# Reviewing an antibody Fv against CcmA

The target is the cell shape determination protein CcmA from Gammaproteobacteria. Its site combines strands with glycine-rich loops and presents histidines, charged side chains and a hydrophobic patch.

Target sequence: MSIEHGKIEGDIEITSEFKMHGMFTGNVTVKQGGHLILHGMAAKSLTVEPGAVVEVPGMVTGNVVNNGGTLHIAGTVSGQVIENSGETNISENAALG

Starting Fv: VH: QVQLQESGAELMKPGASVKLSCKTSGYTFTTFFMEWLKQRPGHGLEWVGEIFPRDGEAKYNEKFKGRATFTADTSSNMAYMQLSSLTTEDSAIYYCAREDVDANGSLAYWGQGTSVTVSS VL: DIVMTQSPSSLSVSAGEKVTLSCKSSQSLLDSLFGKKYLAWYQQKPGQAPKLLIYGASNRYSGVPDRFTGSGSGTDFTLTISSVQAEDLAVYYCQNSLGDPFTFGAGTKLELK

Predicted complex (target, then binder):
């Protein structure tokens, strides 16, 4: 799988495996079939839909919203983590706003 | 300003291990991958691999897997590369480098390089 | 791995001449989803670390003189120096910036006659 090291401009929907070392400048939605590993940054909000898998060792500046997926947060979330449904695991060393 | 300062030259014998360091300043160490590169005289550049300092996640070029080990010390902003079972083909200049997201992830920041010489 | 092939291996020119360096990749470096080109050029002078010149095939990095122009797409890329100056004498490397792994060409050495 390719790893993105630069910026991705604008809002994006993720429906497959995506490894991000760079920066998403817009809102990110991970849909069914999506598996996001975010070592880099999301400058706005991150939304996890049913059937998605998201790992955040990096940073989200906005909110992280779980609407039914599997979410693991080990890094930094400057906004709020909103657990509407699904499974959310937050590491002991995570930095939450 | 981003600065990467590498450790001094190493003279090694075949079969030994060497540990190189890269001291960082001017940015948040835990939020960027650290890249390691090898340059042999006359052979251009080879990517050795990378580490994410916050969680220690590392990825290695297959050519170095099993011999190269990356670590990071987030309290001192130091990245390390250990290379074991040295041969004369490991004689090279080794760089630490960091990507610039605004430059499409290209390697904009480089240490000055560490010379490693392996000779019988 | 993506093989990066540079030509020529060396070039001897007079100050003020225009030069063109070639870089070819074994696979396309154009991302069809985002339209990004994952090709970078570096300049390396003796005893120094590489210096980023061009990213995204055609964008000059901060502080790079406008006599340096990158172009190309897909598998064929060029670096043009419109009027070579003495400080441009170096080895020039192209790089696949997709990663996994990052790979570099063997370099083009630019010498002054």
């Amino acid at each position: 799988m390719s790893i993105e090291h630069g910026k991705i401009e604008g809002d994006i929907e993720i429906t497959s495996e995506f490894k991000m070392h760079g920066m998403f400048t817009g809102n990110v939605t991970v849909k069914q079939g999506g598996h996001l590993i975010l070592h880099g940054m999301a400058a706005k909000s991150l939304t996890v839909e049913p059937g998605a898998v998201v790992e955040v060792p990096g940073m989200v500046t906005g909110n992280v919203v779980n609407n039914g997926g599997t979410l693991h947060i080990a890094g930094t979330v400057s906004g709020q983590v909103i657990e509407n449904s699904g499974e959310t695991n937050i590491s002991e060393n995570a930095a939450l706003g | 300003q981003v600065q990467l300062q590498e450790s001094g030259a190493e003279l090694m014998k075949p079969g030994a291990s060497v540990k190189l360091s890269c001291k960082t300043s001017g940015y948040t160490f835990t939020t960027f991958f650290m890249e390691w590169l090898k340059q042999r005289p006359g052979h251009g550049l080879e990517w050795v691999g990378e580490i994410f300092p916050r969680d220690g996640e590392a990825k290695y070029n297959e050519k170095f897997k099993g011999r190269a080990t990356f670590t990071a010390d987030t309290s001192s902003n130091m990245a390390y590369m250990q290379l074991s079972s040295l041969t004369t083909e490991d004689s090279a200049i080794y760089y630490c480098a960091r990507e610039d997201v605004d430059a499409n992830g290209s390697l904009a920041y480089w240490g000055q390089g560490t010379s490693v010489t392996v000779s019988s | 791995d993506i093989v990066m092939t540079q030509s020529p291996s060396s070039l001897s020119v007079s100050a003020g001449e225009k030069v063109t360096l070639s870089c070819k990749s074994s696979q396309s470096l154009l991302d069809s989803l985002f339209g990004k080109k994952y090709l970078a050029w570096y300049q390396q002078k003796p005893g120094q670390a590489p210096k980023l010149l061009i990213y995204g095939a055609s964008n000059r990095y901060s502080g790079v003189p406008d006599r340096f122009t990158g172009s190309g797409s897909g598998t064929d890329f060029t670096l043009t120096i419109s009027s070579v100056q003495a400080e441009d004498l170096a080895v020039y490397y192209c790089q696949n910036s997709l990663g996994d792994p990052f790979t570099f060409g063997a370099g083009t050495k630019l010498e002054l006659k």

Numbering runs sequentially along each chain, without an antibody scheme. Binder residues are labelled heavy or light, and all others belong to the target. Every structure, gain and loss described here is a computational estimate rather than a measurement.

At the start, heavy F33, F52 and D55 surround target H39, while the third heavy-chain loop meets target H5, G6, K7 and G22. Light K36 and Y38 engage target E4, and light F34 covers the hydrophobic patch. Each variant is built on the best design so far, called the working design, and compared with it.

## Light F34D

For the light F34D variant, predicted affinity declines. The phenylalanine rests against target I8, I12 and F18, whereas aspartate gives up that packing and puts a negative charge near target E4. Light K36 also loses its salt bridge to that glutamate. Lost hydrophobic contact and charge repulsion probably both contribute, and the mutation is dropped.

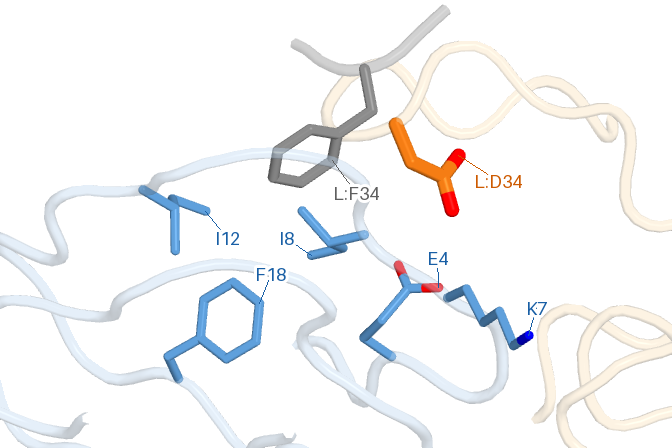
Light F34D is shown with the old side chain in gray, the new one in orange, and target E4, K7, I8, I12 and F18 in blue. Here and below, any dashes link polar atoms that lie close in one sampled model; a bond that most other predictions lack is treated as absent in the text.

## Heavy F52E/R54N/E57D with light K36T

For modelled binding, heavy F52E/R54N/E57D with light K36T is very harmful. The mutations replace a ring lying against target H39 and P57, an arginine bonded to T76 and a lysine paired with E4. The variant has no reliable placement, so its new contacts are unknown. The starting Fv remains the working design.

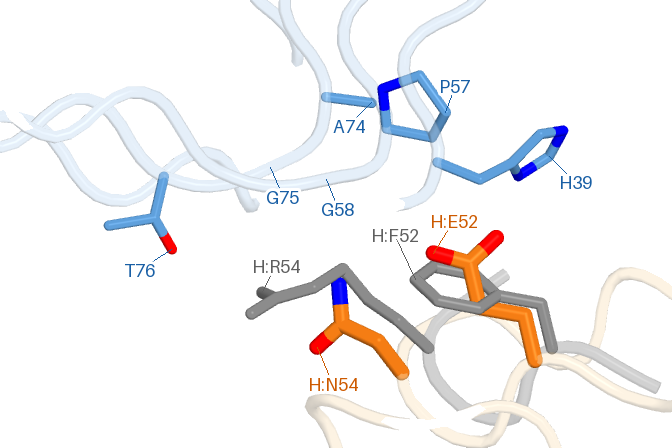
Heavy F52E/R54N is shown with target H39, P57, G75 and T76.

## Heavy F52Y/E99K with light L33Q/G99T

When heavy F52Y/E99K and light L33Q/G99T enter the working design, predicted binding improves. Heavy Y52 keeps the packing against target H39 and P57. Heavy K99, despite its reversed charge, touches and hydrogen-bonds to target H5 as the glutamate does. Neither light position makes a lasting target contact before or after.

Nearby, heavy E57 settles against target H39, and heavy V101 gains a backbone-to-backbone hydrogen bond with target K7. These additions may explain the gain, though no single mutation can be credited. All four carry forward.

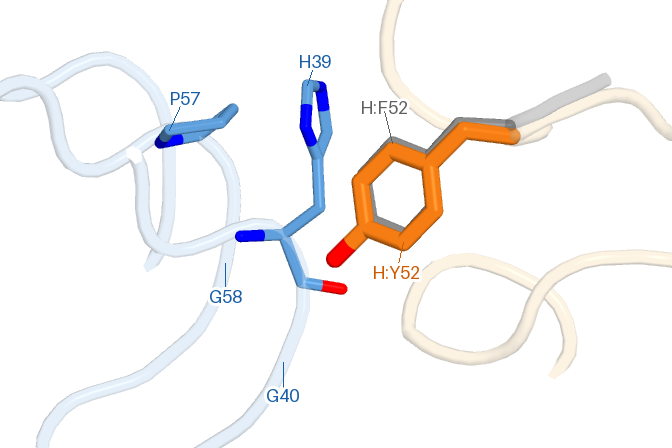
Heavy F52Y is shown with target H39, G40, P57 and G58.

## Heavy V101Q/D102S/G105N

In the heavy V101Q/D102S/G105N variant, predicted recognition of the target is far poorer. In the working design, the valine fits against target G6, G22 and M23, and the aspartate forms a salt bridge with K7. Losing a compact nonpolar group and a charge together is a plausible cause, but no dependable complex emerges to confirm it. The set is discarded.

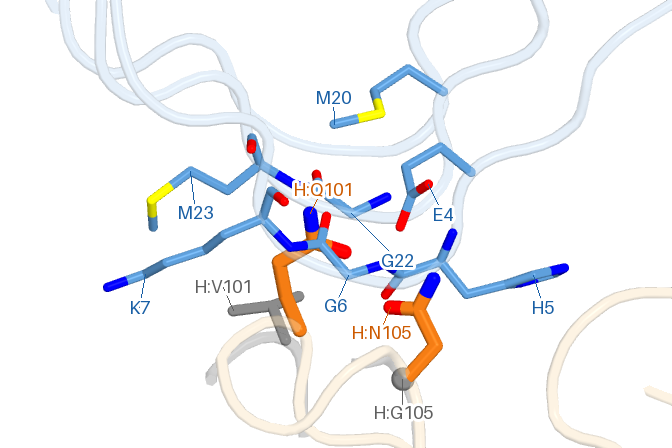
Heavy V101Q/G105N, laid onto the earlier design's pose, is shown with target H5, G6, K7, G22 and M23.

## Heavy T31I/Y52Q/N104R with light F34I

For the variant combining heavy T31I/Y52Q/N104R with light F34I, computed affinity falls sharply. Heavy T31 and N104 only graze the target, so suspicion falls on the two lost rings, one beside target H39 and one on the hydrophobic patch. The new binding geometry is uncertain, and none of the mutations is kept.

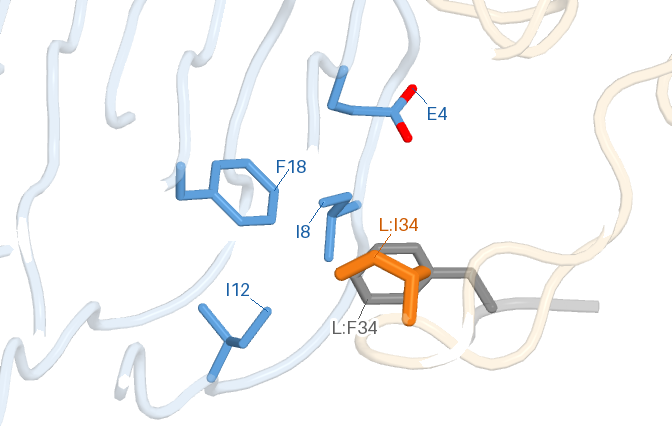
Light F34I is shown with target E4, I8, I12 and F18.

## Heavy E50D/Y52V/R54K/V101L

For predicted binding, heavy E50D/Y52V/R54K/V101L is strongly detrimental. Heavy V52 loses target P57 and hardly reaches target H39, which also loses its hydrogen bond from heavy D55. Heavy K54 still bonds to target T76 but no longer lies against G75.

Heavy L101 preserves the valine's contacts, heavy position 50 stays marginal, and light D100 gains packing against target I3. The damage therefore seems to center on heavy positions 52 and 54. The working design stands.

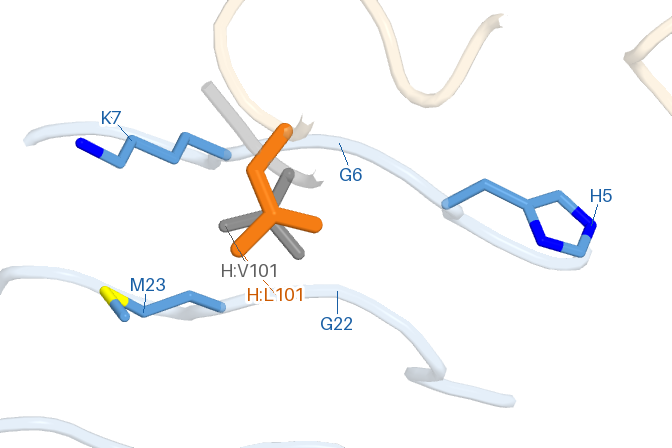
Heavy V101L is shown with target H5, G6, K7, G22 and M23.

## Heavy F33P/R54Q/V101F with light L98G

When heavy F33P/R54Q/V101F and light L98G are introduced, expected binding is greatly weakened. Proline removes the ring spanning target H21 and H39, glutamine replaces the arginine reaching T76, and phenylalanine may be too bulky beside G6 and G22. Without a trustworthy structure these remain possible causes only, and the variant is set aside.

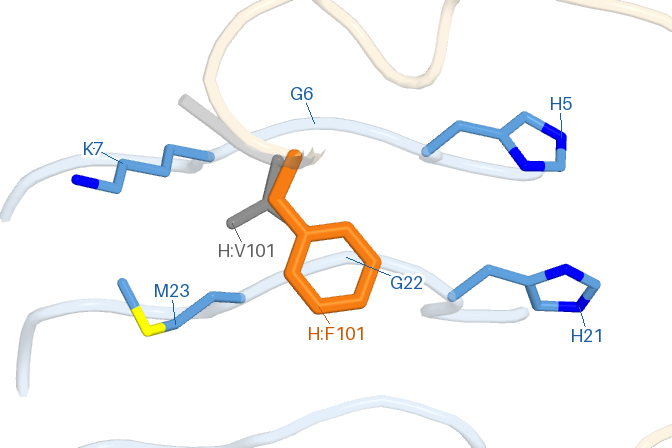
Heavy V101F is shown with target G6, K7, H21, G22 and M23.

## Heavy F33L/Y52D with light Y38W

With heavy F33L/Y52D and light Y38W, modelled recognition is much poorer. Both rings flanking target H39 disappear, as does the tyrosine hydroxyl that bonds to E4. The variant cannot be placed with confidence, so the cost of each change is unresolved. None is retained.

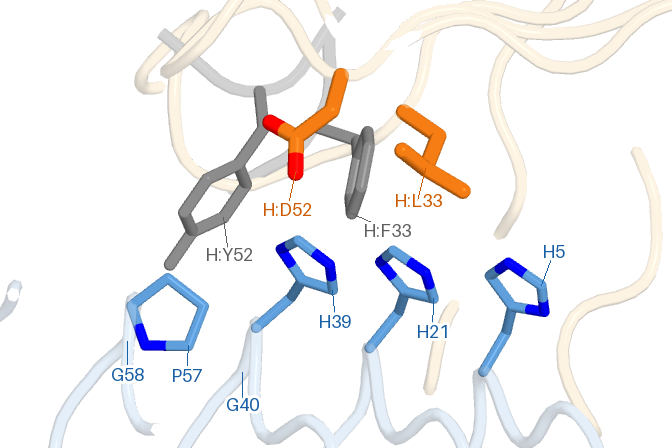
Heavy F33L/Y52D is shown with target H5, H21, H39 and P57.

## Light P101I

For the light P101I variant, predicted affinity improves. Neither proline nor isoleucine holds a steady contact with the target here. However, light T99 gains a backbone hydrogen bond to target H5, and heavy Y52 extends its packing to target G58. Replacing the constrained proline may let the third light-chain loop settle more favorably. The mutation joins the working design.

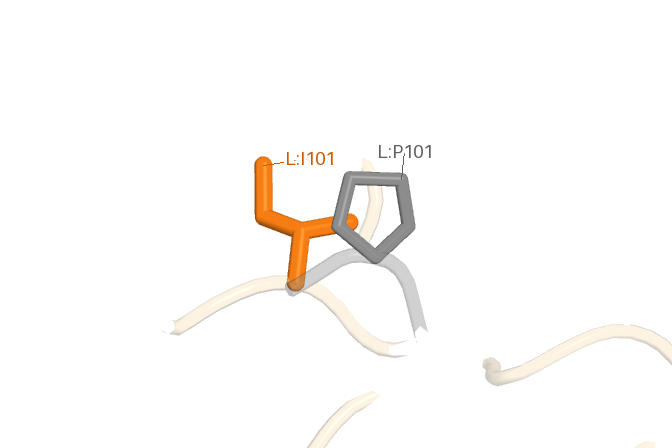
Light P101I is shown with no target residue close enough to draw.

## Heavy G105L with light K36F/Y38F/L98S

For computed binding, heavy G105L with light K36F/Y38F/L98S is very damaging. Light K36 and Y38 give target E4 a salt bridge and a hydrogen bond, and a phenylalanine side chain can supply neither. Leaving that carboxylate without partners is a likely cost, although the variant has no well-defined pose. The set is dropped.

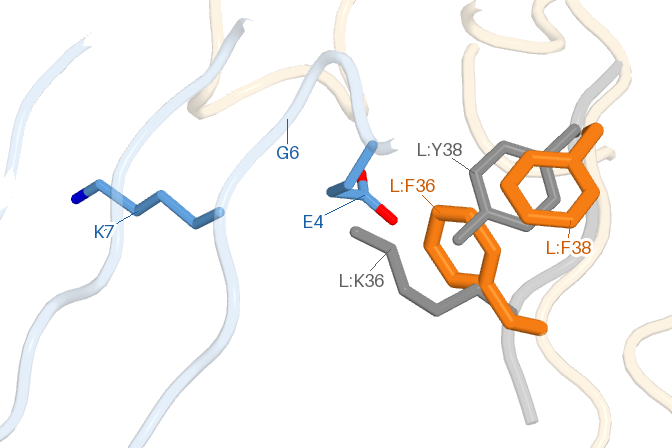
Light K36F/Y38F, laid onto the earlier design's pose, is shown with target E4, G6 and K7.

## Heavy Y52R

When heavy Y52R alone enters the working design, predicted binding is greatly weakened. Tyrosine lies against target H39, P57 and G58. Arginine hydrogen-bonds to H39 but keeps only the P57 packing.

Its neighbors are affected too. Heavy D55 and E57 lose their contacts with target H39, and heavy R54 trades packing against target G75 for a bond to the target P57 backbone. The ring appears to organize this region in a way a flexible cation cannot, so tyrosine stays.

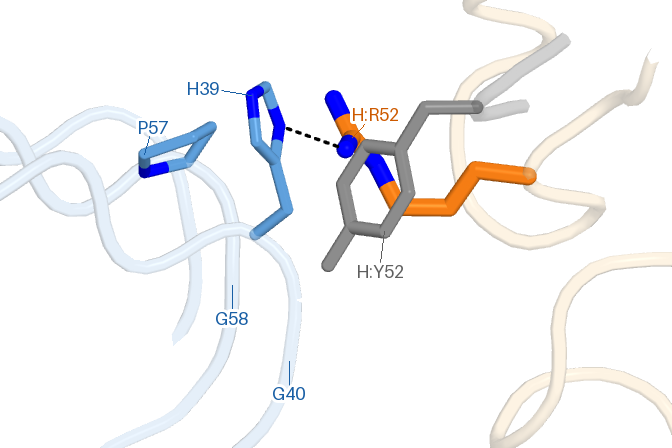
Heavy Y52R is shown with target H39, G40, P57 and G58.

## Heavy F33L/V101N with light F34M/D100G

In the variant carrying heavy F33L/V101N and light F34M/D100G, expected recognition is far poorer. Three packing residues change at once: the ring at target H21 and H39, the valine beside G22 and M23, and the ring on the hydrophobic patch. Leucine and methionine may be poor substitutes for flat aromatic faces, but no reliable complex is available to check. Nothing carries forward.

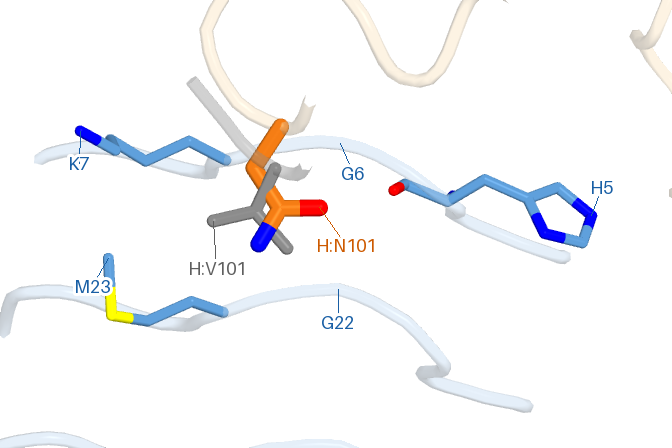
Heavy V101N is shown with target H5, G6, K7, G22 and M23.

## Heavy E57K with light Y38F/F102W

For heavy E57K with light Y38F/F102W, modelled affinity drops steeply. All three positions keep their packing, and light W102 even adds a hydrogen bond to target H5. However, light F38 cannot hydrogen-bond to target E4, and the acidic light D31 now lies near that glutamate. Poorer support for target E4 is one plausible cause, though the other two mutations may contribute. The working design is unchanged.

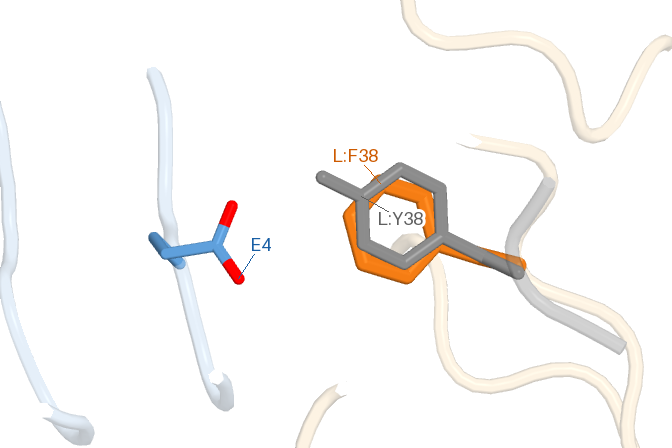
Light Y38F is shown with target E4.

## Heavy Y52H/K99S/G105H with light D100V

For predicted binding, heavy Y52H/K99S/G105H with light D100V is highly unfavorable. Heavy H52 offers a smaller, more polar ring to target H39 and P57, and heavy S99 may be too short to reach target H5. The other two positions make only glancing contact beforehand. The variant's pose is unresolved, and it is discarded.

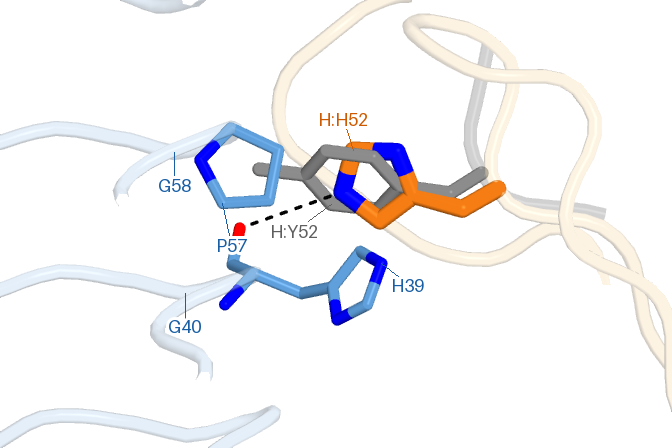
Heavy Y52H is shown with target H39, G40, P57 and G58.

## Heavy V101P/N104G with light Y38K

When heavy V101P/N104G and light Y38K are introduced, computed binding improves. Light K38 forms a salt bridge with target E4 in place of the tyrosine's hydrogen bond and packing. Heavy P101 gives up packing against target K7 and M23 but keeps G6, G22 and the backbone bond to K7. Heavy position 104 stays peripheral, while heavy K99 gains a hydrogen bond to target H21.

The new charge pair and a stiffer loop may both help, apparently outweighing the approach of light D31 to target E4. Their effects cannot be separated, and all three mutations are kept.

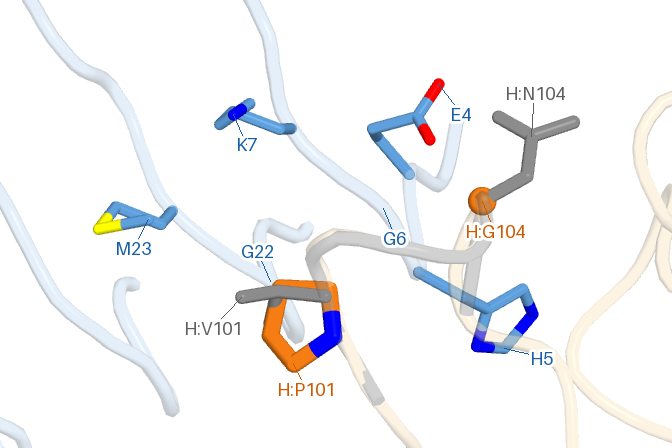
Heavy V101P/N104G is shown with target E4, H5, G6, K7, G22 and M23.

## Heavy G105A with light S97G/D100G

With heavy G105A and light S97G/D100G, predicted recognition is much poorer. In the working design, light D100 now forms a salt bridge with target K19, which glycine cannot make. Two new glycines may also loosen the light-chain loop, and alanine may crowd target H5 and G6. No convincing pose distinguishes these explanations, and the set is dropped.

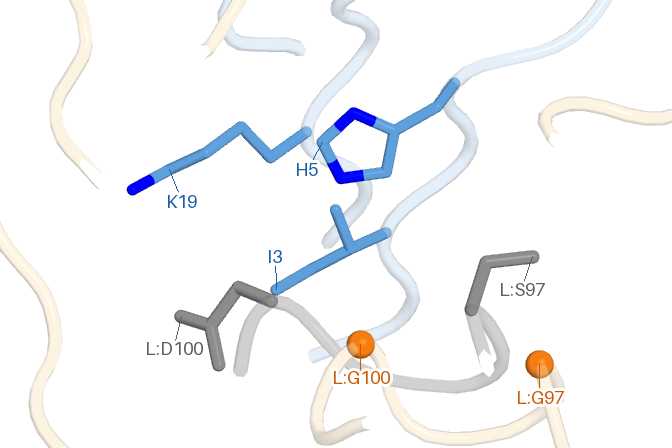
Light S97G/D100G is shown with target I3, H5 and K19.

## The resulting design: heavy F52Y/E99K/V101P/N104G with light L33Q/Y38K/G99T/P101I

The best design overall carries these eight mutations. It is predicted to bind far better than the starting Fv, and its interface is modelled with confidence.

Final Fv: VH: QVQLQESGAELMKPGASVKLSCKTSGYTFTTFFMEWLKQRPGHGLEWVGEIYPRDGEAKYNEKFKGRATFTADTSSNMAYMQLSSLTTEDSAIYYCARKDPDAGGSLAYWGQGTSVTVSS VL: DIVMTQSPSSLSVSAGEKVTLSCKSSQSLLDSQFGKKKLAWYQQKPGQAPKLLIYGASNRYSGVPDRFTGSGSGTDFTLTISSVQAEDLAVYYCQNSLTDIFTFGAGTKLELK

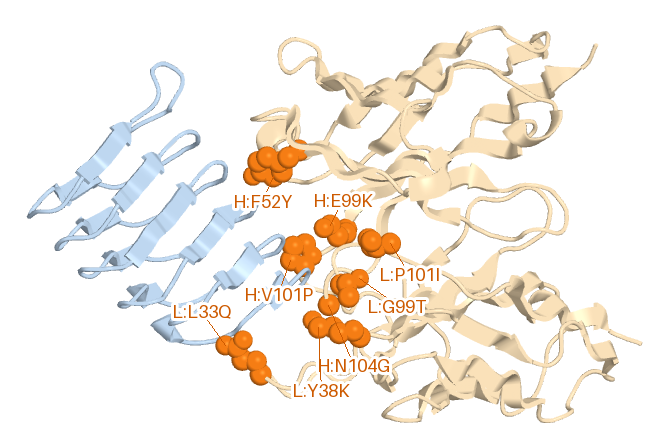
The whole final complex is shown with the target in pale blue, the binder in pale orange and the side chains that differ from the start as orange spheres.

## What CcmA wants from a binder

The predictions favor aromatic packing in two regions: light F34 on target I8, I12 and F18, and heavy F33 and Y52 around target H39. Single mutations support light F34 and heavy Y52 most directly. Heavy position 52 suits phenylalanine or tyrosine, and every variant with another residue there fares far worse.

They also favor partners for the target's charges: light K38 for target E4, heavy D102 for target K7, and light D100 for target K19. Light position 38 accepts tyrosine or lysine, both able to donate a hydrogen bond. Long polar side chains complete the network, with heavy K99 reaching target H5 and H21 and heavy R54 reaching target T76. Beside target G6 and G22, heavy position 101 appears to suit a compact valine or proline that keeps the backbone bond to target K7.

The modelled results argue against stripping out the packing rings, putting an acid on the hydrophobic patch or depriving target E4 of polar partners. Every variant replacing heavy G105 also does badly, although none isolates that change. Positions without direct contact still deserve attention, since light P101I improves predicted binding, apparently through its effect on other residues.